# A minibinder for aminobenzoate oxygenase, mutation by mutation

A lysine projects from a helix of aminobenzoate oxygenase, an enzyme from Gammaproteobacteria, and meets a serine and an aspartate of a 67-residue minibinder. The structures and binding effects described here are all predicted by computation, with no input from experiment.

Target sequence: MSKLDKVTDNWANNASVRSWFPCFEEDPCLYDYPLSSLPEFEVDDNEGYEREKRSIATGLWIHYNWRTIQAEEQIAVPAISILCDFPYIRKEVKEGLLQTSVDEKFHTYCHTLAVNEAKERYNKEIDSIPSVTVREMKEKLSGETEEWKRNIVTVAYAAVAEVSINAFLEVLSRSLEIRVCNRTLVDKHNKDEAVHSLIFIEAVRDLIRYGSDDERVFLKESIMAAKDSFLKHDFGMYESVFSKHDLSVSFSKSSDSMSRNMKGVNRLLKTLDDEVTA

Starting binder: GVDDISESDLDILDLYYDQYQDDLEDSDDLDEEEEEEALDYFLSLSLSFLEDKGYDVTKEEIYNLFN

This is the structural model for those sequences.
């Protein structure tokens, strides 16, 4: 039995949608978001920051959940729909993609509940803004006039997202400075994503194996563009929150914290290279 | 203990382990600290999964299962 068969056969027992639901409890000693995980930064008013940092963490948590919702609704779910329509994707891969779609809808719901709970405690106006990844994907889509190219861009961004999201979720799922309910939500999400990573790699394998030469070349190009997008910090979201607290923040533009995301991307790139040479 | 882990739960640990191994093999630039972090992530993820299933195990026991 293949690894793909094993994970799809066990979905009903292992998926968080089958076994868990979020419960939000107060923990006045802990933060909503791990401020220590931010890139090195300076603010124009350190005393103001110290007064506001607990509320800033709540605003950052709200945007963290919105960024996750955006990746699922605007990247992963559309890509699943596209992949399920490809006649050359194996039926067992399509089964895994459908299970992933159920998981993504559940994650979206849980993250929406987290936003709503946090907004009850956050006493400032806050609105969703496009994440760096969604913004850059939409820019790339707007540059493509052919539907098959737009479909490949969407699939490429989803594949990179699914293989790299563990690194983003790990930061919060392992944080002891944040509320247990927040850490638990992210941990339950993260456990589902190891399986999603496998399923998307198998989908990419089918695209390379049975796609046209033009599709294979454009898929590799689109994966490289998506990788570049996913290596970026979303400084706009950070700055948006600080400005709500009348703080001007300047972040160090270091790339070291994003290097964790390359592990999953390297698995995806190796799959591309192995299937082309086979 | 690790002797009690079901075959289906071991299949998930095998997935986590394979992903960890692939990460090590595909990167020539990892220093010792990065290799330790990758191992600790695999052990932490595996431990969290097993604890959710009700198993009483340690990271050391999980490590020994795969070595």
């Amino acid at each position: 039995m293949s690894k793909l068969d094993k994970v799809t056969d066990n979905w009903a027992n292992n998926a968080s949608v089958r076994s868990w639901f979020p419960c939000f409890e107060e923990d006045p000693c802990l933060y909503d978001y791990p401020l220590s995980s931010l890139p090195e930064f300076e603010v124009d008013d350190n005393e103001g920051y110290e007064r506001e940092k607990r509320s800033i963490a709540t605003g950052l948590w709200i945007h963290y959940n919105w960024r996750t919702i955006q990746a699922e609704e605007q990247i992963a779910v559309p890509a699943i729909s596209i992949l399920c329509d490809f006649p050359y994707i194996r039926k067992e891969v399509k089964e895994g993609l459908l299970q992933t779609s159920v998981d993504e809808k559940f994650h979206t719901y849980c993250h929406t509940l987290a936003v709503n709970e946090a907004k009850e405690r956050y006493n400032k106006e806050i609105d969703s803004i496009p994440s760096v990844t969604v913004r850059e994907m939409k820019e790339k889509l707007s540059g493509e006039t052919e539907e098959w190219k737009r479909n490949i861009v969407t699939v490429a961004y989803a594949a990179v997202a699914e293989v790299s999201i563990n690194a983003f979720l790990e930061v919060l799922s392992r944080s002891l400075e944040i509320r247990v309910c927040n850490r638990t939500l992210v941990d339950k999400h993260n456990k589902d994503e190891a399986v999603h990573s496998l399923i998307f790699i198998e989908a990419v394998r089918d695209l390379i194996r049975y796609g046209s030469d033009d599709e294979r070349v454009f898929l590799k190009e689109s994966i490289m563009a998506a990788k570049d997008s996913f290596l970026k910090h979303d400084f706009g979201m950070y700055e948006s929150v600080f400005s709500k607290h009348d703080l001007s923040v300047s972040f160090s533009k270091s790339s070291d914290s994003m290097s964790r995301n390359m592990k999953g991307v390297n698995r995806l790139l190796k799959t591309l290279d192995d299937e082309v040479t086979a | 203990g690790v002797d009690d882990i079901s075959e289906s739960d071991l299949d998930i640990l095998d997935l986590y382990y394979d992903q960890y191994q692939d990460d090590l093999e595909d990167s020539d630039d990892l220093d010792e600290e990065e290799e330790e972090e990758a191992l600790d992530y695999f052990l932490s993820l595996s431990l969290s999964f097993l604890e959710d299933k009700g198993y009483d195990v340690t990271k050391e026991e999980i490590y020994n299962l795969f070595n």

That lysine, target K191, faces the binder's second helix. The binder's acidic first helix stretches from target K6 and N14, past A194, to K263 and R267. Each variant is made from and compared with the working design, the best so far.

## D23N and S48A

Binder D23, in the first helix, forms a salt bridge with target R267, while binder S48, in the second, hydrogen-bonds to target D187 and K191. The variant comes out far behind in the prediction and cannot be placed reliably on the target. Losing the charge, the hydroxyl or both may be responsible.

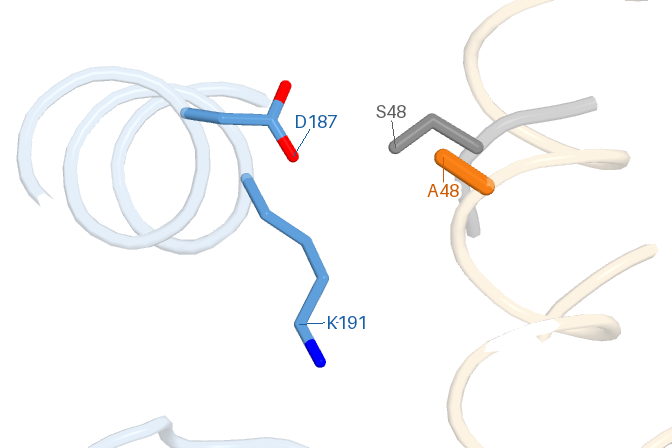
S48A, with the old side chain gray, the new one orange, and target D187 and K191 blue. The close-ups each come from a single predicted structure, whose polar contacts are dashed; only those that persist from model to model count as bonds in the text.

## D18Y

In the first helix, binder D18 pairs its charge with target K3. Tyrosine here comes out about level and is not kept. The ring still rests against K3, so packing may compensate for the salt bridge.

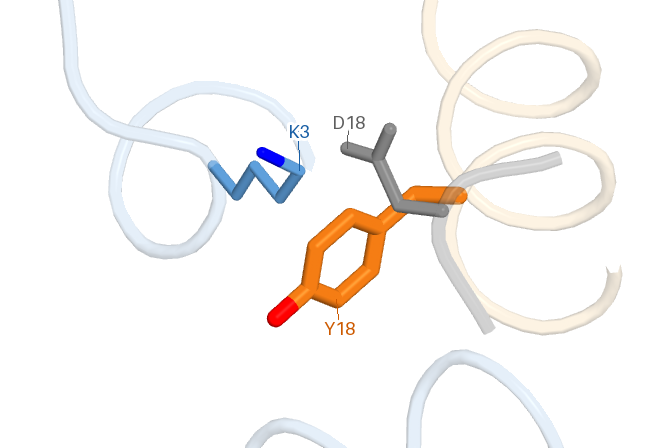
D18Y beside target K3.

## S48D and D52E

Binder S48 bonds to target D187 and K191, and binder D52, a turn along, bridges to target K188 and K191. The prediction puts this pair of mutations far behind. No dependable binding mode emerges, possibly because a new carboxylate next to target D187 is repelled.

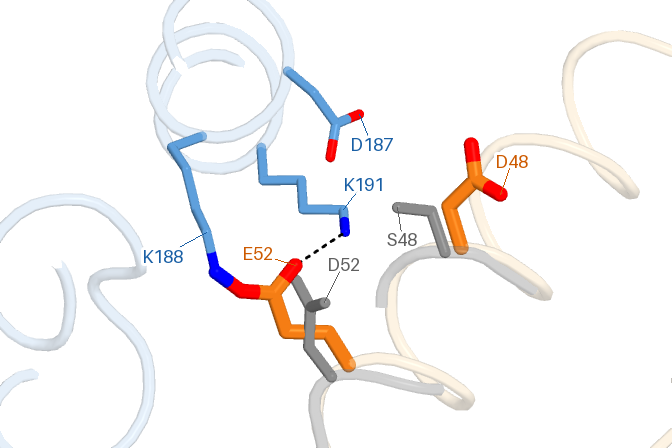
S48D and D52E with target D187, K188 and K191.

## I12Q

Binder I12 lays a hydrocarbon side chain from the first helix against polar target N14. Glutamine comes out ahead in the prediction, and I12Q enters the working design. The new amide hydrogen-bonds to N14, which probably suits the asparagine better than packing alone.

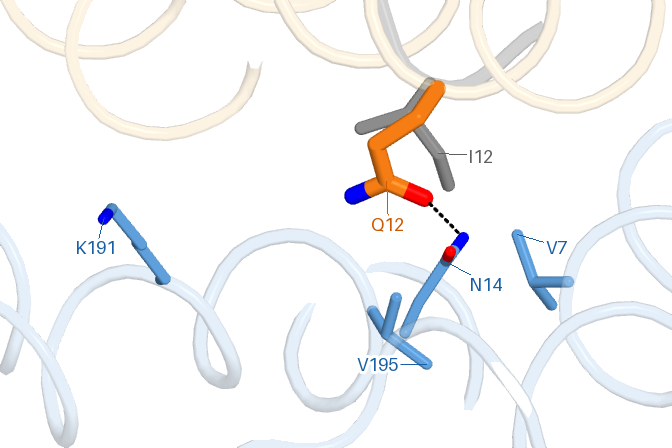
I12Q among target V7, N14, K191 and V195.

## D11Y and K53T

Binder D11 forms a salt bridge with target K6, and binder K53 hydrogen-bonds to target N14 and the backbone of N13. This variant falls far behind. With no trustworthy complex to inspect, the cost cannot be assigned to either mutation.

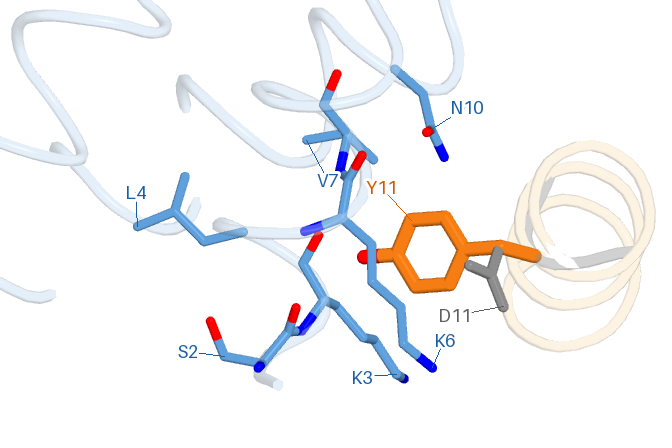
D11Y laid onto the earlier design's pose, near target K3, K6, V7 and N10.

## L15M and D52W

Binder L15 covers target A194 and V195, while binder D52 pairs with target K188 and K191. The result is a large step behind, with the binder's placement uncertain. Trading an acid for a bulky ring beside these lysines is a plausible cause, though the methionine may contribute.

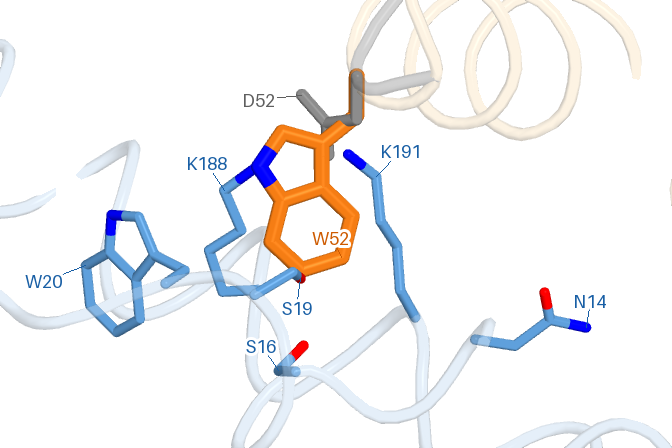
D52W superimposed on the earlier design's pose, near target W20, K188 and K191.

## Q19S, D22E, Y41T and L45E

On the binder's first helix, Q19 bonds to the backbone of target A194 and D22 touches target R267. On its second, Y41 contacts target E170, R174 and N190, and L45 leans on target K191. Together the mutations come out behind. Binder E22 gains a salt bridge to R267, but S19 and T41 largely lose touch, and E45 sits near acidic target E170. Lost contact and repulsion probably outweigh the gain.

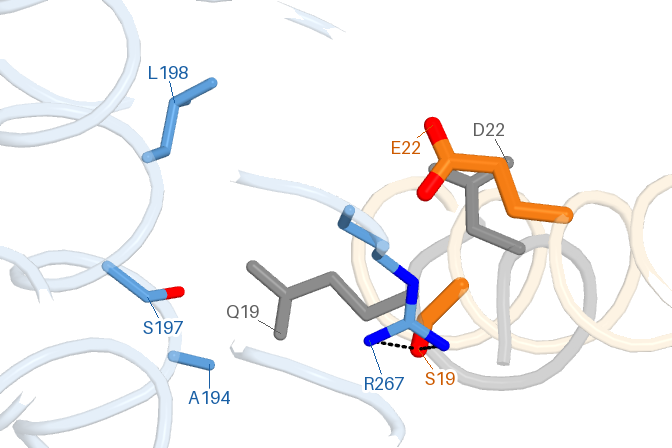
Q19S and D22E with target A194, S197, L198 and R267.

## Q19R, Y41M, S48T and D52E

Binder Q19, Y41 and S48 make hydrogen bonds to target A194, N190 and D187 respectively, and binder D52 bridges to target K188 and K191. The variant trails in the prediction. Binder R19 adds a bond to target S197 but approaches the like charge of target R267. Meanwhile M41 loses the bond to N190, T48 the bond to D187, and E52 the bridge to K191. Any of these could be costly.

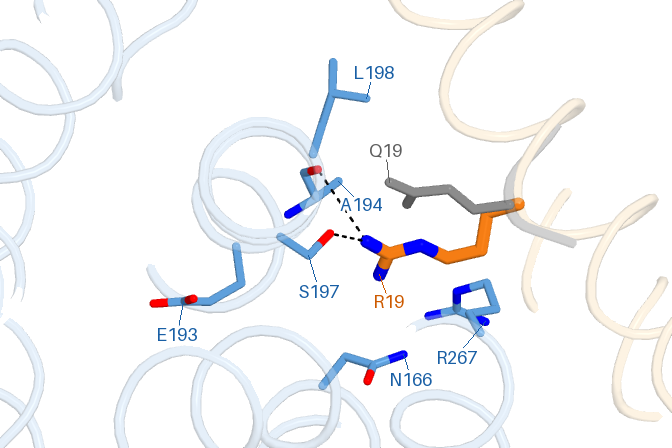
Q19R near target A194, S197 and R267.

## G1S, Q12N, D23E and Y41Q

Binder G1 has no lasting partner, whereas Q12 bonds to target N14, D23 to target R267 and Y41 to target N190. This combination also lands behind. Binder Q41 finds a hydrogen bond to target E170, but the shorter N12 only packs against N14, and E23 loses the salt bridge. These polar contacts may depend on side-chain length.

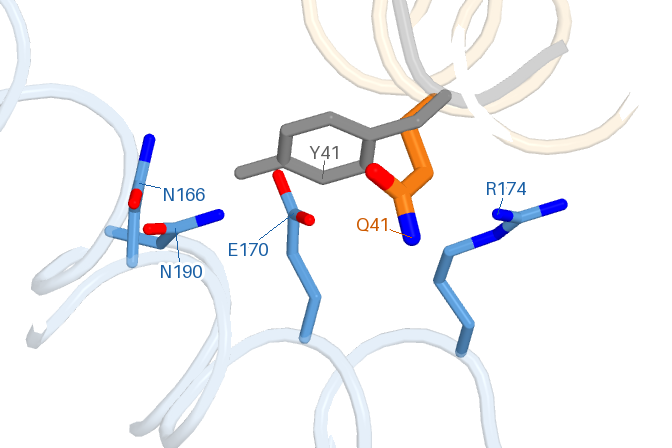
Y41Q with target N166, E170, R174 and N190.

## D22G

Binder D22 rests against target R267. Glycine leaves the prediction essentially unchanged, so the aspartate stays. The contact all but vanishes, which suggests that it contributes little.

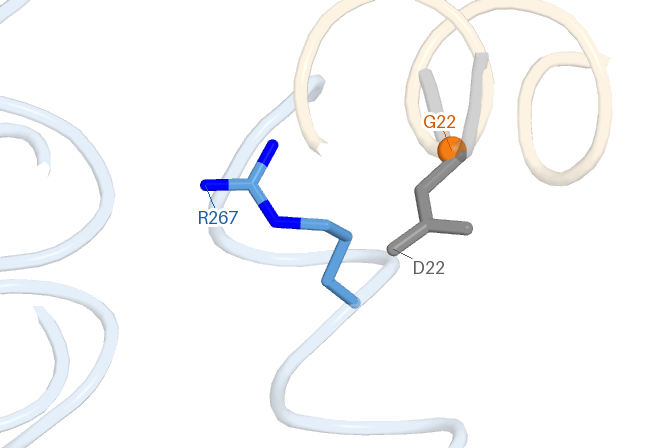
D22G beside target R267.

## L15I, S27N, A38E and Y41N

Binder L15 sits on target A194 and V195, and loop residue S27 grazes target K263. In the binder's second helix, A38 has no steady partner, while Y41 meets target E170, R174 and N190. The variant comes out ahead, and all four mutations are carried forward.

Binder I15 contacts target K3, V7 and A194, and binder N27 hydrogen-bonds to target N266 and the backbone of K263. Binder E38 forms a salt bridge with that lysine, while N41 bonds to target E170 and R174. The new hold around K263 is an attractive explanation, but no mutation is tested alone.

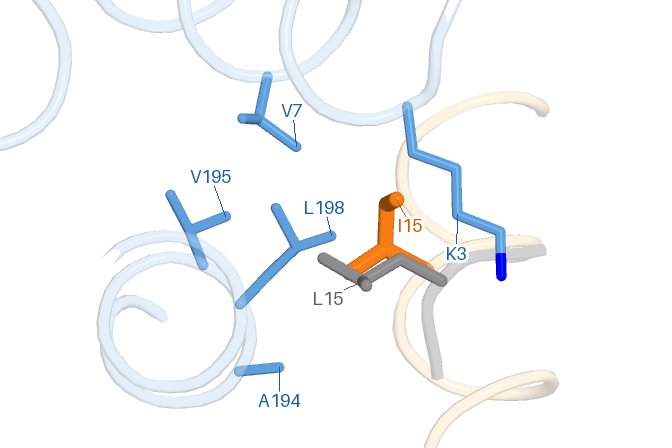
L15I among target K3, V7, A194, V195 and L198.

## D11F, Q12Y, D26Y and S48D

Binder D11 pairs with target K6, Q12 bonds to target N14, D26 touches target N266, and S48 bonds to target D187 and K191. In the prediction this set drops far behind. The rings all find packing partners, but Y12 gives up the hydrogen bond to N14, and D48 sets its charge beside D187. Lost hydrogen bonds and acid repulsion are likely contributors.

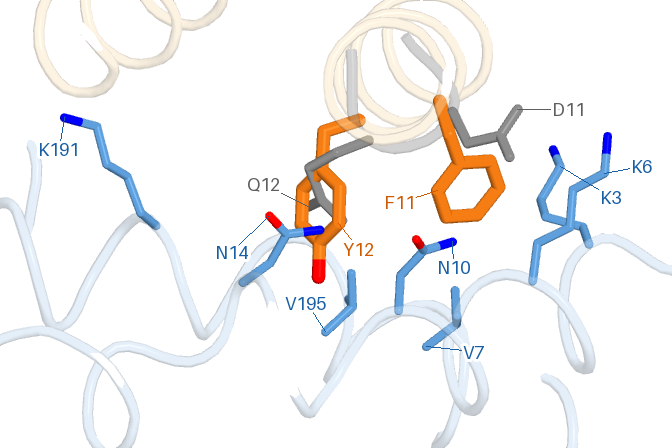
D11F and Q12Y with target K3, K6, V7, N14 and V195.

## S44A

Binder S44, in the second helix, makes no persistent target contact in the working design. Alanine comes out about even and is not adopted. Its methyl only brushes target R174, apparently too lightly to matter.

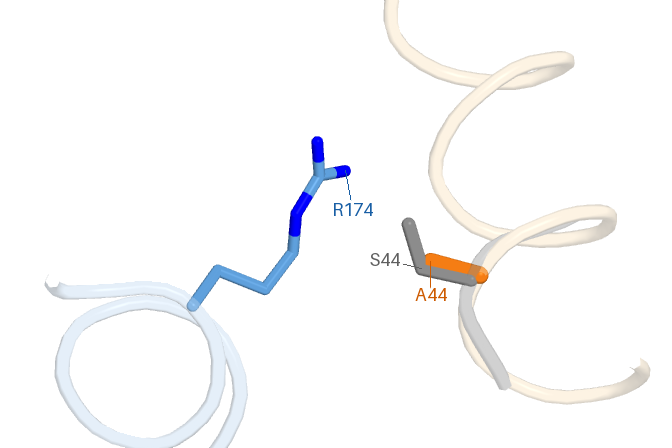
S44A beside target R174.

## D11F and D26T

Toward opposite ends of the binder's first helix, D11 bridges to target K6 and D26 touches target N266. The prediction places this pair ahead, and both join the working design. Binder F11 spreads over target K3, K6 and V7, while binder T26 contacts target N266, R267 and K270. Lysine and arginine have long hydrocarbon stems, so broader packing may repay the lost salt bridge. The earlier setback involving D11F therefore probably arises from its companion mutations.

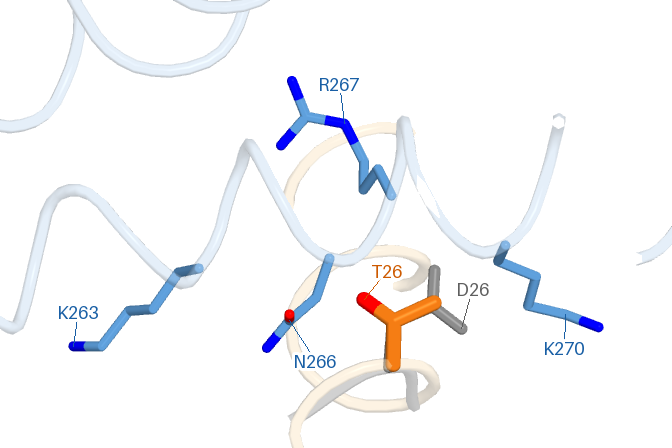
D26T with target K263, N266, R267 and K270.

## Y20L

Binder Y20 lies in the first helix without a regular target partner. The variant finishes roughly level, and tyrosine remains. Leucine does not engage the target either, consistent with a position outside the interface.

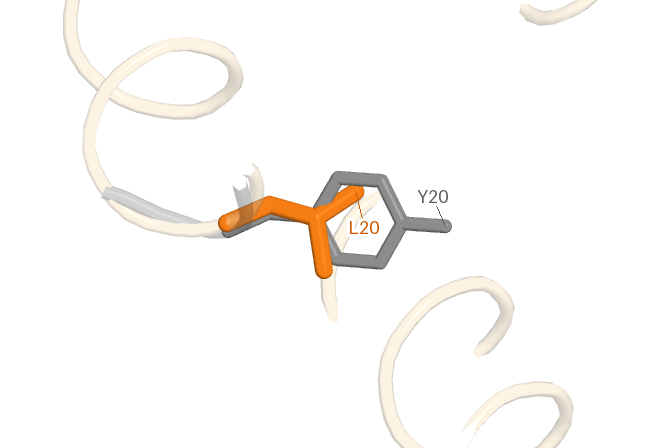
Y20L, with no target residue near enough to draw.

## F11Y and N27S

Binder F11 covers target K3, K6 and V7, and binder N27 bonds to target K263 and N266. These mutations come out behind. Y11 retains only K6, and S27 scarcely reaches its neighbors. The ring's added hydroxyl may suit the patch poorly, and serine may be too short for the loop's hydrogen bonds.

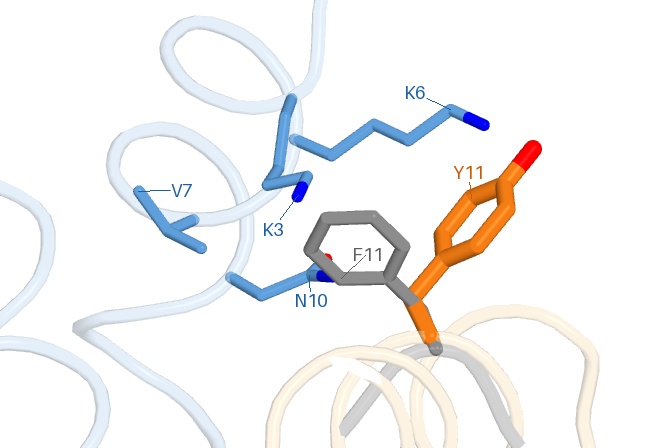
F11Y with target K3, K6, V7 and N10.

## D9S, S44A and L45I

Binder D9 skims target N14, S44 now grazes target R174, and L45 lies against target K191. The variant moves ahead in the prediction, and all three mutations are kept. Binder S9 remains peripheral, but A44 packs against R174 and I45 against target N190 and K191. Since S44A alone made no clear difference earlier, the gain probably involves the other mutations or the combination.

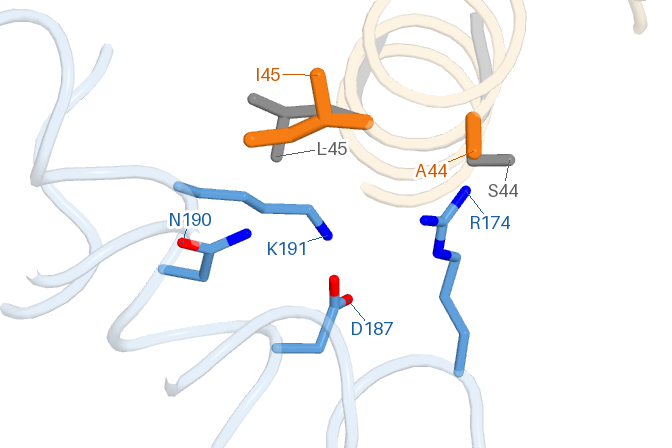
L45I and S44A with target R174, D187, N190 and K191.

## The resulting design

This last variant is the best overall and comes out far ahead of the start in the prediction. It carries D9S, D11F, I12Q, L15I, D26T, S27N, A38E, Y41N, S44A and L45I, and its complex is modelled with confidence.

Final binder: GVDDISESSLFQLDIYYDQYQDDLETNDDLDEEEEEEELDNFLAISLSFLEDKGYDVTKEEIYNLFN

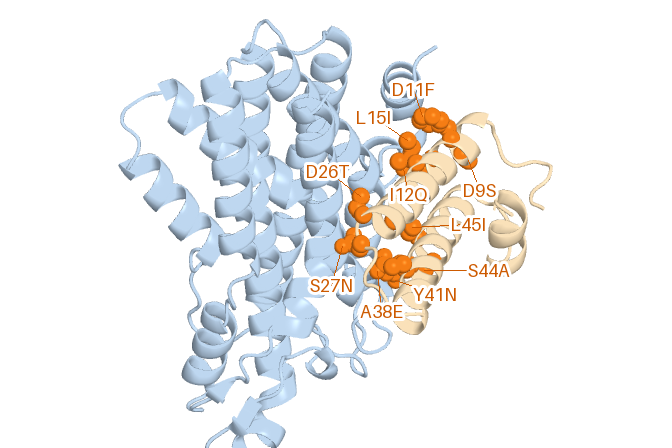
The final complex, with the target pale blue, the binder pale orange and side chains that differ from the start as orange spheres.

## What the target wants from a binder

Around target K191, the predictions favor a small hydroxyl at binder position 48 and a short acid at 52. Every variant that alters either falls behind, although always with other mutations present. Amides suit the polar partners: binder Q12 for target N14, the only gain traced to a single mutation, binder N27 for target K263 and N266, and binder N41 for target E170 and R174.

The target's basic residues accept both charge pairing and packing. The favored binder offers the acids D23 and E38 to target R267 and K263, and packs F11, I15, T26 and I45 against lysines and their neighbors. Binder positions 18, 20 and 22 appear tolerant. The predictions argue against adding acids beside target D187 or E170, placing a positive charge near target R267, or shortening the side chains of binder Q12 and N27.